Designing a minibinder against Probable prefoldin subunit 6

A phenylalanine on an exposed strand marks this site on Probable prefoldin subunit 6, with leucines nearby and a glutamate-bearing helix alongside.

Target: MVEEIQNKIQLEVDKYKAVQKDYHKALTQRQQLDGQLNENTAVKQELDLLQANAEVFKLIGPVLVKQDVEDAKQNVAKRMDYIRSELKRIDDMITSLDKKQDTHRETISKLQQQFQQIQPKN

Starting binder, 91 residues: MSRVRIFRKNSRRGYKIEVKKDRELLDELIAFLQVLAEKFKLEILVIENPDEESGVPFKIRLYLDEDSSEEEIEEFREKLEKIKEVVEELQ

Modelled complex:
Amino acid sequence: MVEEIQNKIQLEVDKYKAVQKDYHKALTQRQQLDGQLNENTAVKQELDLLQANAEVFKLIGPVLVKQDVEDAKQNVAKRMDYIRSELKRIDDMITSLDKKQDTHRETISKLQQQFQQIQPKN
Amino acid sequence: MSRVRIFRKNSRRGYKIEVKKDRELLDELIAFLQVLAEKFKLEILVIENPDEESGVPFKIRLYLDEDSSEEEIEEFREKLEKIKEVVEELQ
């Protein structure tokens, strides 16, 4: 009886810690994606300001390959759109993980209350 | 006045390198970066804008791949700073 409640508490605490770990991992991934978006935005802004005689080269293997400036702009824009879609996905995941943490926290609280009710007051 | 300036972006994976108008310096820097690209997964973009008003016609954008570990991120930073020192000494 007392041992069963203690085991349930420990199991639920382990589940809570697992969700908490995933939540923090998702927050880290979001920060990385946001940083990527900011950097691609800065690159796009620089490309948009280039004068007509500017040249852009991409390093492919050992070789610098001249890039059409409009193609370079388009590639960066496409990458930004991909990152935005990934940010939406991770935000949805963070919301879901936050709700799971709340649920586990509530279950632990209820089990702790039950445990206190069966303990002697000595 | 430094002829090679490195700006590390907030992500700690992105860099902007500004190079004064000196083709030989730019070419040496690119050669070292090509060697780094063999060890690290780097996206490298070189921008030449000869009419740029700020007097910095050469810019290099670097991005270290998302799969890199925290240890690789710091190792890359250290190697990049060392390359700057070496290239500036080769004048």

All structures and binding changes here are computed predictions, not laboratory observations. Each variant mutates the working design, the best binder so far, and replaces it only if predicted to bind better.

Variant 1. Binder Leu45 rests on target Lys58, and Asn49 on target Leu50 and Ala54. What follows from isoleucine in place of Leu45 and methionine in place of Asn49? Prediction: The modelled interaction gets weaker. No reliable binding geometry emerges, so contacts cannot explain why.

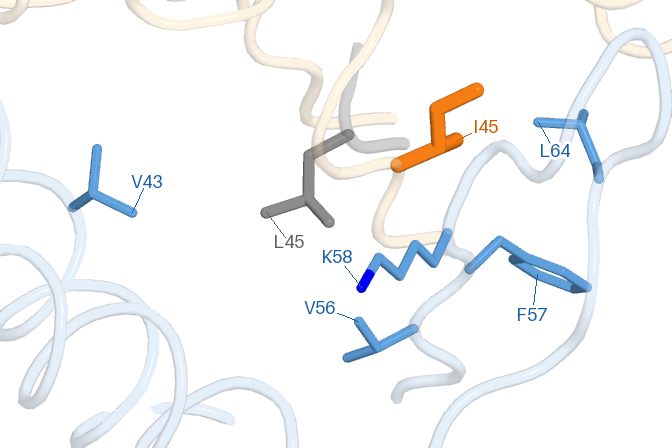
Isoleucine in place of Leu45 near target Val56 and Lys58, with the old side chain gray, the new orange and target residues blue. The close-ups each come from a single predicted structure, whose polar contacts are dashed; the description keeps to bonds found in a majority of the models.

Variant 2. Binder Lys9 touches target Glu39, while Ile44 meets target Leu59 through backbone and side chain. What about histidine in place of Lys9 and leucine in place of Ile44? Prediction: Predicted binding is essentially unchanged. The binder shifts: His9 hydrogen-bonds to target Glu46, perhaps offsetting the backbone pairing lost at Leu44.

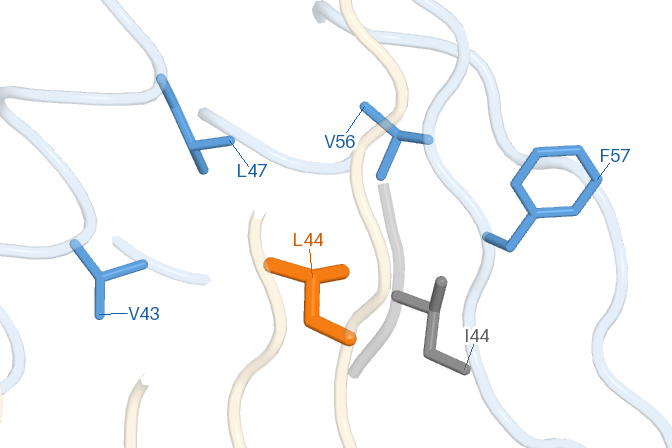
Leucine in place of Ile44 near target Val56 and Phe57, the old binder overlaid on the new pose.

Variant 3. Binder Leu45 contacts target Lys58, and Glu66 hydrogen-bonds to target Gln36. How do alanine in place of Leu45 and glutamine in place of Glu66 fare? Prediction: They are expected to reduce affinity. The binder's placement is uncertain; lost nonpolar bulk is one possible cause.

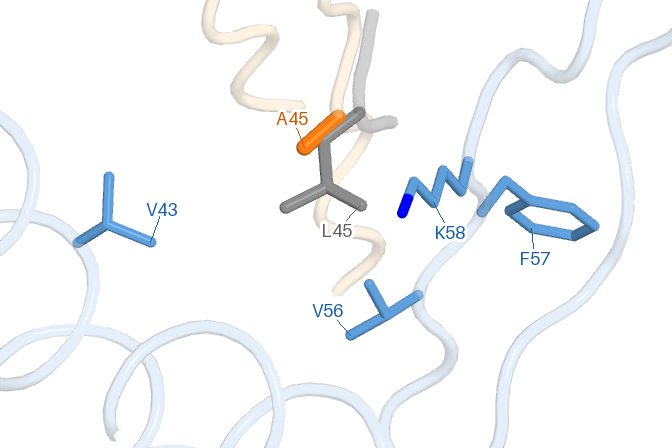
Alanine in place of Leu45 near target Val56 and Lys58.

Variant 4. Binder Glu43 forms a salt bridge with target Arg79, and Glu66 meets target Gln36. What happens with proline in place of Glu43 and lysine in place of Glu66? Prediction: The predicted effect is negative. No dependable pose results. Proline may distort the binder's strand, but neither mutation is tested alone.

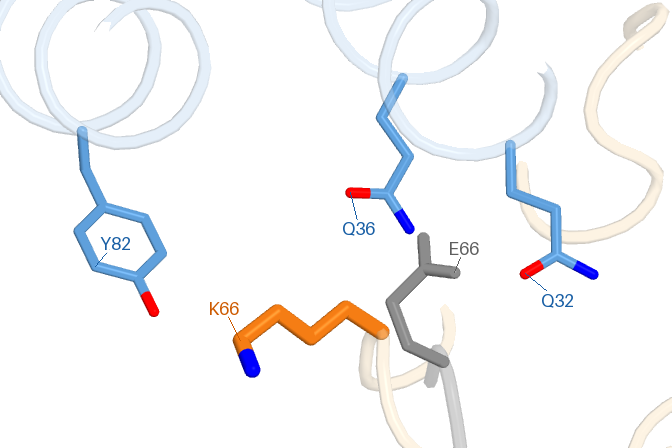
Lysine in place of Glu66 near target Gln32, Gln36 and Tyr82.

Variant 5. Binder Ile47 lies against target Leu50. What does asparagine in place of Ile47 do? Prediction: It is predicted to weaken binding. The new contacts are uncertain, but a polar amide probably suits this nonpolar neighbor poorly.

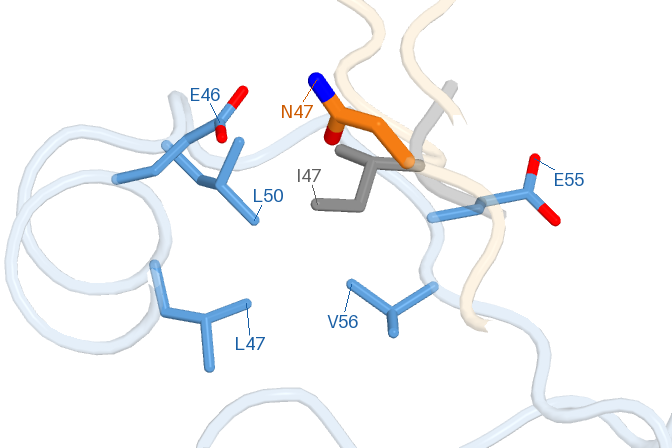
Asparagine in place of Ile47, overlaid on the earlier pose near target Leu50 and Val56.

Variant 6. Lys9, in a binder loop, leans on target Glu39. What comes of glycine in place of Lys9? Prediction: Predicted binding is improved, and Gly9 joins the working design. Glycine only grazes target Glu39, but the backbones of binder Asn10 and Ser11 now hydrogen-bond to that glutamate. Added flexibility plausibly lets the loop settle around it.

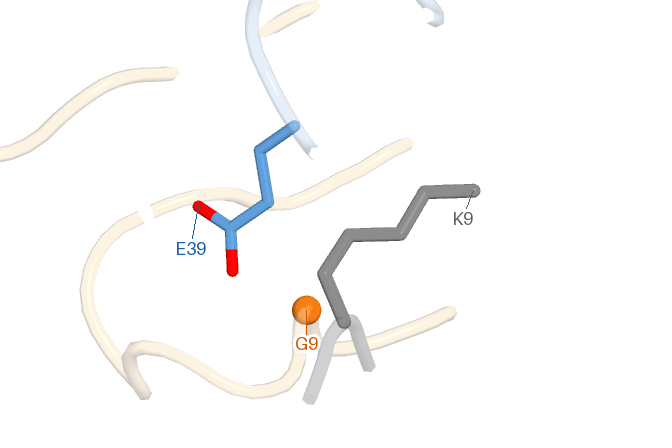
Glycine in place of Lys9 near target Glu39.

Variant 7. Binder Asn10 bonds through its backbone to target Glu39, and Ile44 pairs with target Leu59. What about proline in place of Asn10 and methionine in place of Ile44? Prediction: The modelled interaction gets stronger, and both are kept. Pro10 sits against target Gly35 and Glu39; Met44 retains the pairing and also reaches target Leu64. Either a firmer loop or extra nonpolar contact could be responsible.

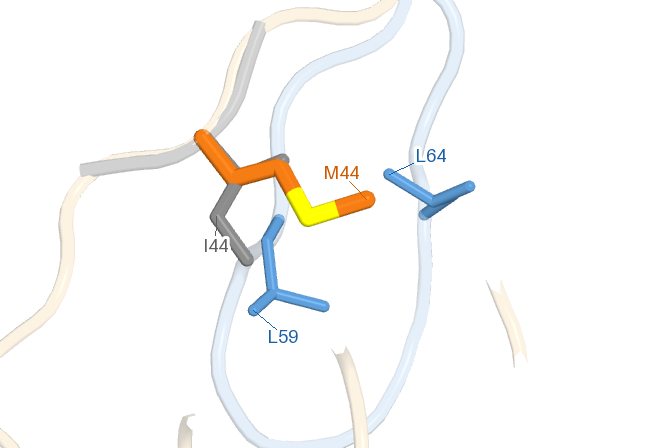
Methionine in place of Ile44 near target Leu59 and Leu64.

Variant 8. Gln34, on a binder helix, hydrogen-bonds to the backbone of target Pro62. How does tryptophan in place of Gln34 fare? Prediction: The predicted effect is about neutral. Trp34 keeps that bond and touches target Val63 and Leu64, but the binder shifts and its Ile30 leaves Leu64, so gains and losses may cancel.

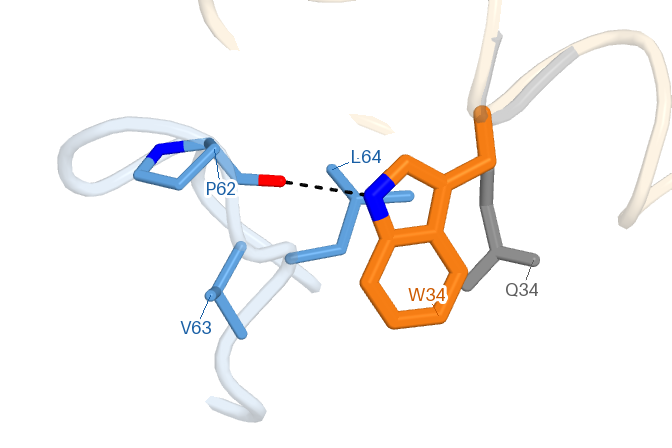
Tryptophan in place of Gln34 near target Pro62, Val63 and Leu64, the old binder overlaid on the new pose.

Variant 9. Binder Ile47 contacts target Glu46 and Leu50, while Glu66 now just brushes target Gln36. What follows from leucine in place of Ile47 and tyrosine in place of Glu66? Prediction: Expected affinity stays about level. The leucine moves to target Val56, apparently an even trade, and Tyr66 scarcely reaches target Gln36.

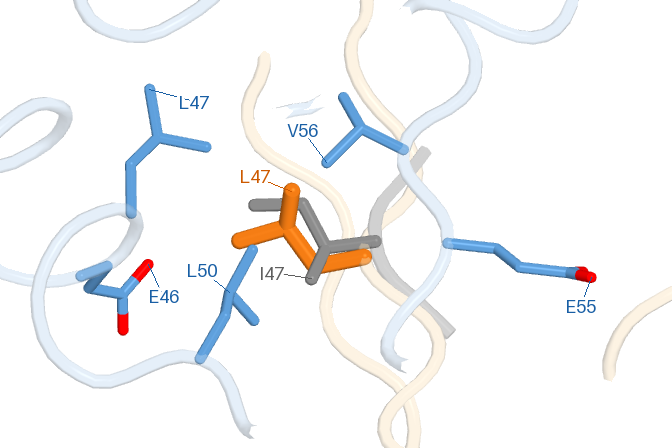
Leucine in place of Ile47 near target Glu46, Leu50 and Val56.

Variant 10. Binder Ile47 still meets target Glu46 and Leu50; Glu48 pairs with target Glu55's backbone and touches target Phe57. What about leucine in place of Ile47 with aspartate in place of Glu48? Prediction: The pair is expected to enhance affinity and is carried forward. The leucine contacts target Val56, while Asp48 keeps the pairing and lies against target Glu55 despite their like charges. Binder Lys16 gains a salt bridge to target Glu46, and binder Arg61 switches from there to target Glu39. Variant 9 suggests that the aspartate matters, without isolating it.

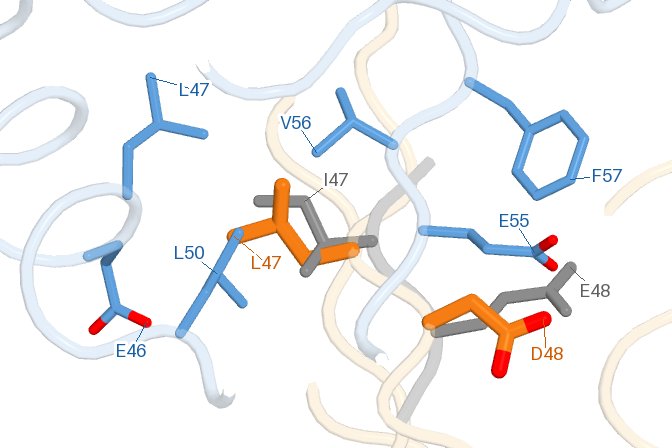
Leucine in place of Ile47 and aspartate in place of Glu48 near target Glu55, Val56 and Phe57.

Variant 11. Binder Gly9 grazes target Glu39, and binder Leu47 touches target Val56. What do lysine in place of Gly9 and isoleucine in place of Leu47 do? Prediction: Predicted binding is sharply reduced. The binder cannot be placed reliably. Losing glycine's flexibility would fit variant 6, though both reversions may contribute.

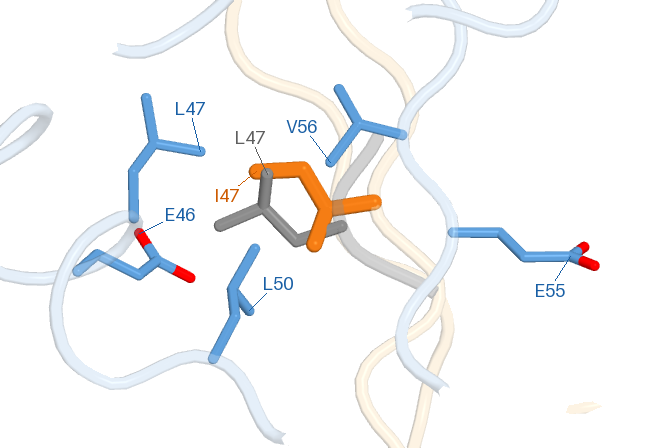
Isoleucine in place of binder Leu47 near target Leu50 and Val56.

Variant 12. Binder Glu43 bridges to target Arg79, and Pro50 rests on target Asn53 and Ala54. What happens with glutamine in place of both Glu43 and Pro50? Prediction: The modelled interaction holds roughly steady. Gln43 finds no lasting partner, while Gln50 hydrogen-bonds to target Glu55, possibly compensating.

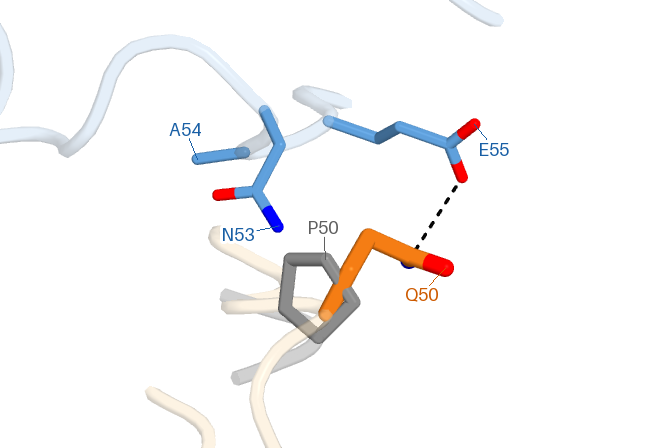
Glutamine in place of Pro50 near target Asn53, Ala54 and Glu55.

Variant 13. Binder Val46 pairs with target Phe57 and touches target Leu64; Glu66 hydrogen-bonds to target Gln36. What about methionine in place of Val46 and threonine in place of Glu66? Prediction: They are predicted to weaken binding. Met46 keeps the backbone bond but leaves target Leu64 for Phe57, and Thr66 hardly reaches target Gln36. Either loss could matter.

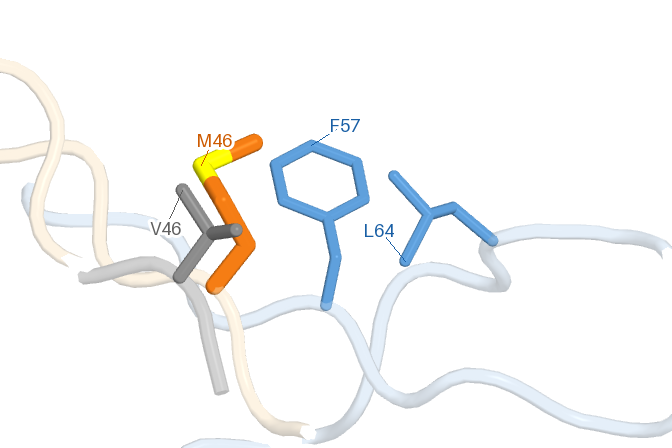
Methionine in place of Val46 near target Phe57 and Leu64.

Variant 14. Binder Gln34 bonds to target Pro62; Arg61 bridges to target Glu39 and touches target Val43. How do isoleucine in place of Gln34 and phenylalanine in place of Arg61 fare? Prediction: The predicted effect is positive, and both enter the working design. Ile34 nestles against target Leu59 and Pro62, while Phe61 covers Ala42, Val43 and Glu46 on the target helix. Burying nonpolar surface probably outweighs the lost polar bonds, though the credit cannot be divided.

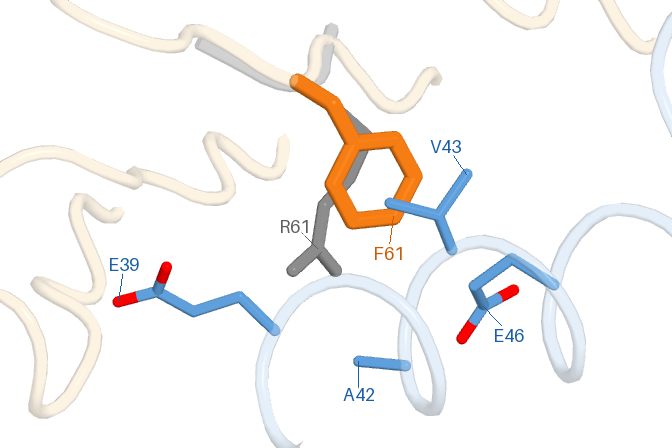
Phenylalanine in place of Arg61 near target Glu39, Ala42, Val43 and Glu46.

Variant 15. Binder Asn49 only skims target Gln51 and Ala54. What does aspartate in place of Asn49 do? Prediction: Computed binding is practically unchanged. Asp49 is equally peripheral, so its charge probably stays in water.

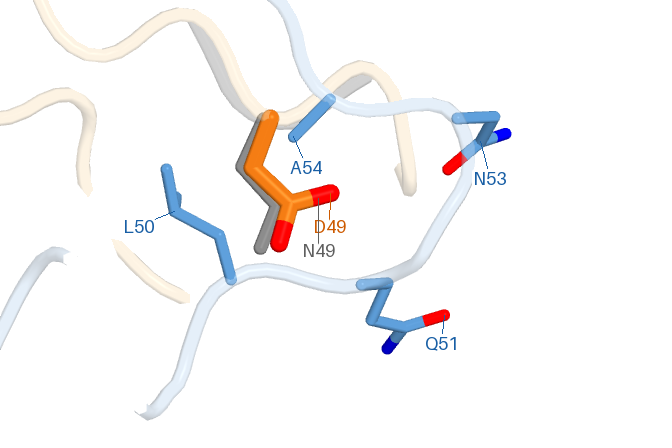
Aspartate in place of Asn49 near target Gln51 and Ala54.

Variant 16. Binder Ser11 hydrogen-bonds to target Glu39 through backbone and side chain, and Glu66 bonds to target Gln36. What follows from asparagine in place of Ser11 and isoleucine in place of Glu66? Prediction: The modelled interaction gets much weaker. Asn11 keeps the backbone bond, and Ile66 touches target Gln36, but both side-chain hydrogen bonds vanish, which may explain the drop.

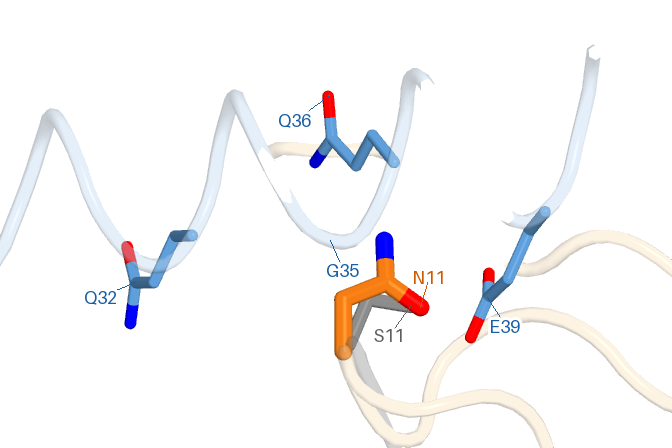
Asparagine in place of Ser11 near target Gly35 and Glu39.

Variant 17. Binder Gly9 makes little contact with target Glu39. What about glutamine in place of Gly9? Prediction: It is expected to reduce affinity. Gln9 touches target Glu39, but binder Pro10 loses target Gly35, Asn38 and Glu39, suggesting that the added side chain unseats the loop.

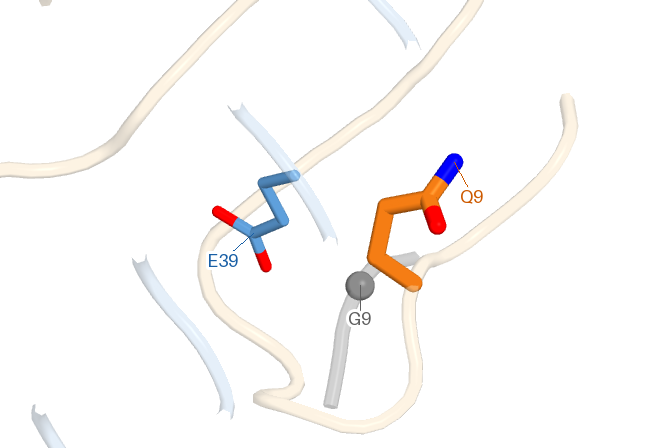
Glutamine in place of Gly9 near target Glu39.

The best design is variant 14, predicted to bind far better than the start. It carries Gly9, Pro10, Ile34, Met44, Leu47, Asp48 and Phe61.

Final binder: MSRVRIFRGPSRRGYKIEVKKDRELLDELIAFLIVLAEKFKLEMLVLDNPDEESGVPFKIFLYLDEDSSEEEIEEFREKLEKIKEVVEELQ

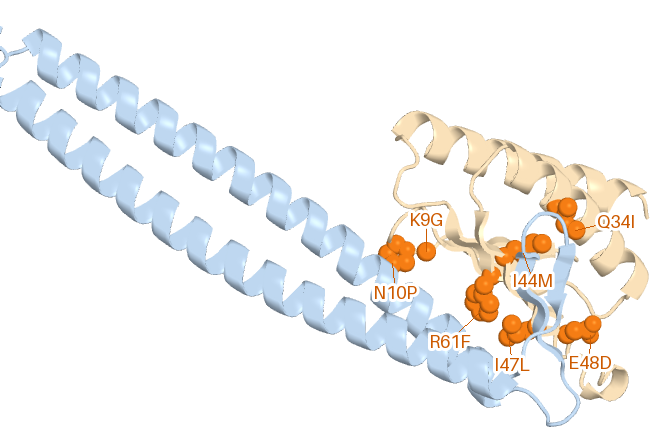
The final complex, target pale blue and binder pale orange, with side chains that differ from the start as orange spheres.

The predictions favor a binder strand whose residues 44, 46 and 48 pair with the backbones of target Leu59, Phe57 and Glu55, with nonpolar side chains from 44 through 47 and aspartate at 48. They also favor nonpolar cover from binder Ile30 and Ile34 over target Leu64, Leu59 and Pro62, and an aromatic ring at binder 61 against the target helix. Around target Glu39, the preferred binder loop is Gly9, Pro10 and hydrogen-bonding Ser11.

The predictions disfavor long side chains at binder position 9 and a polar amide at 47. Less certainly, because these mutations come in pairs, they argue against replacing binder Ser11 or Leu45, enlarging Val46, or putting proline at 43.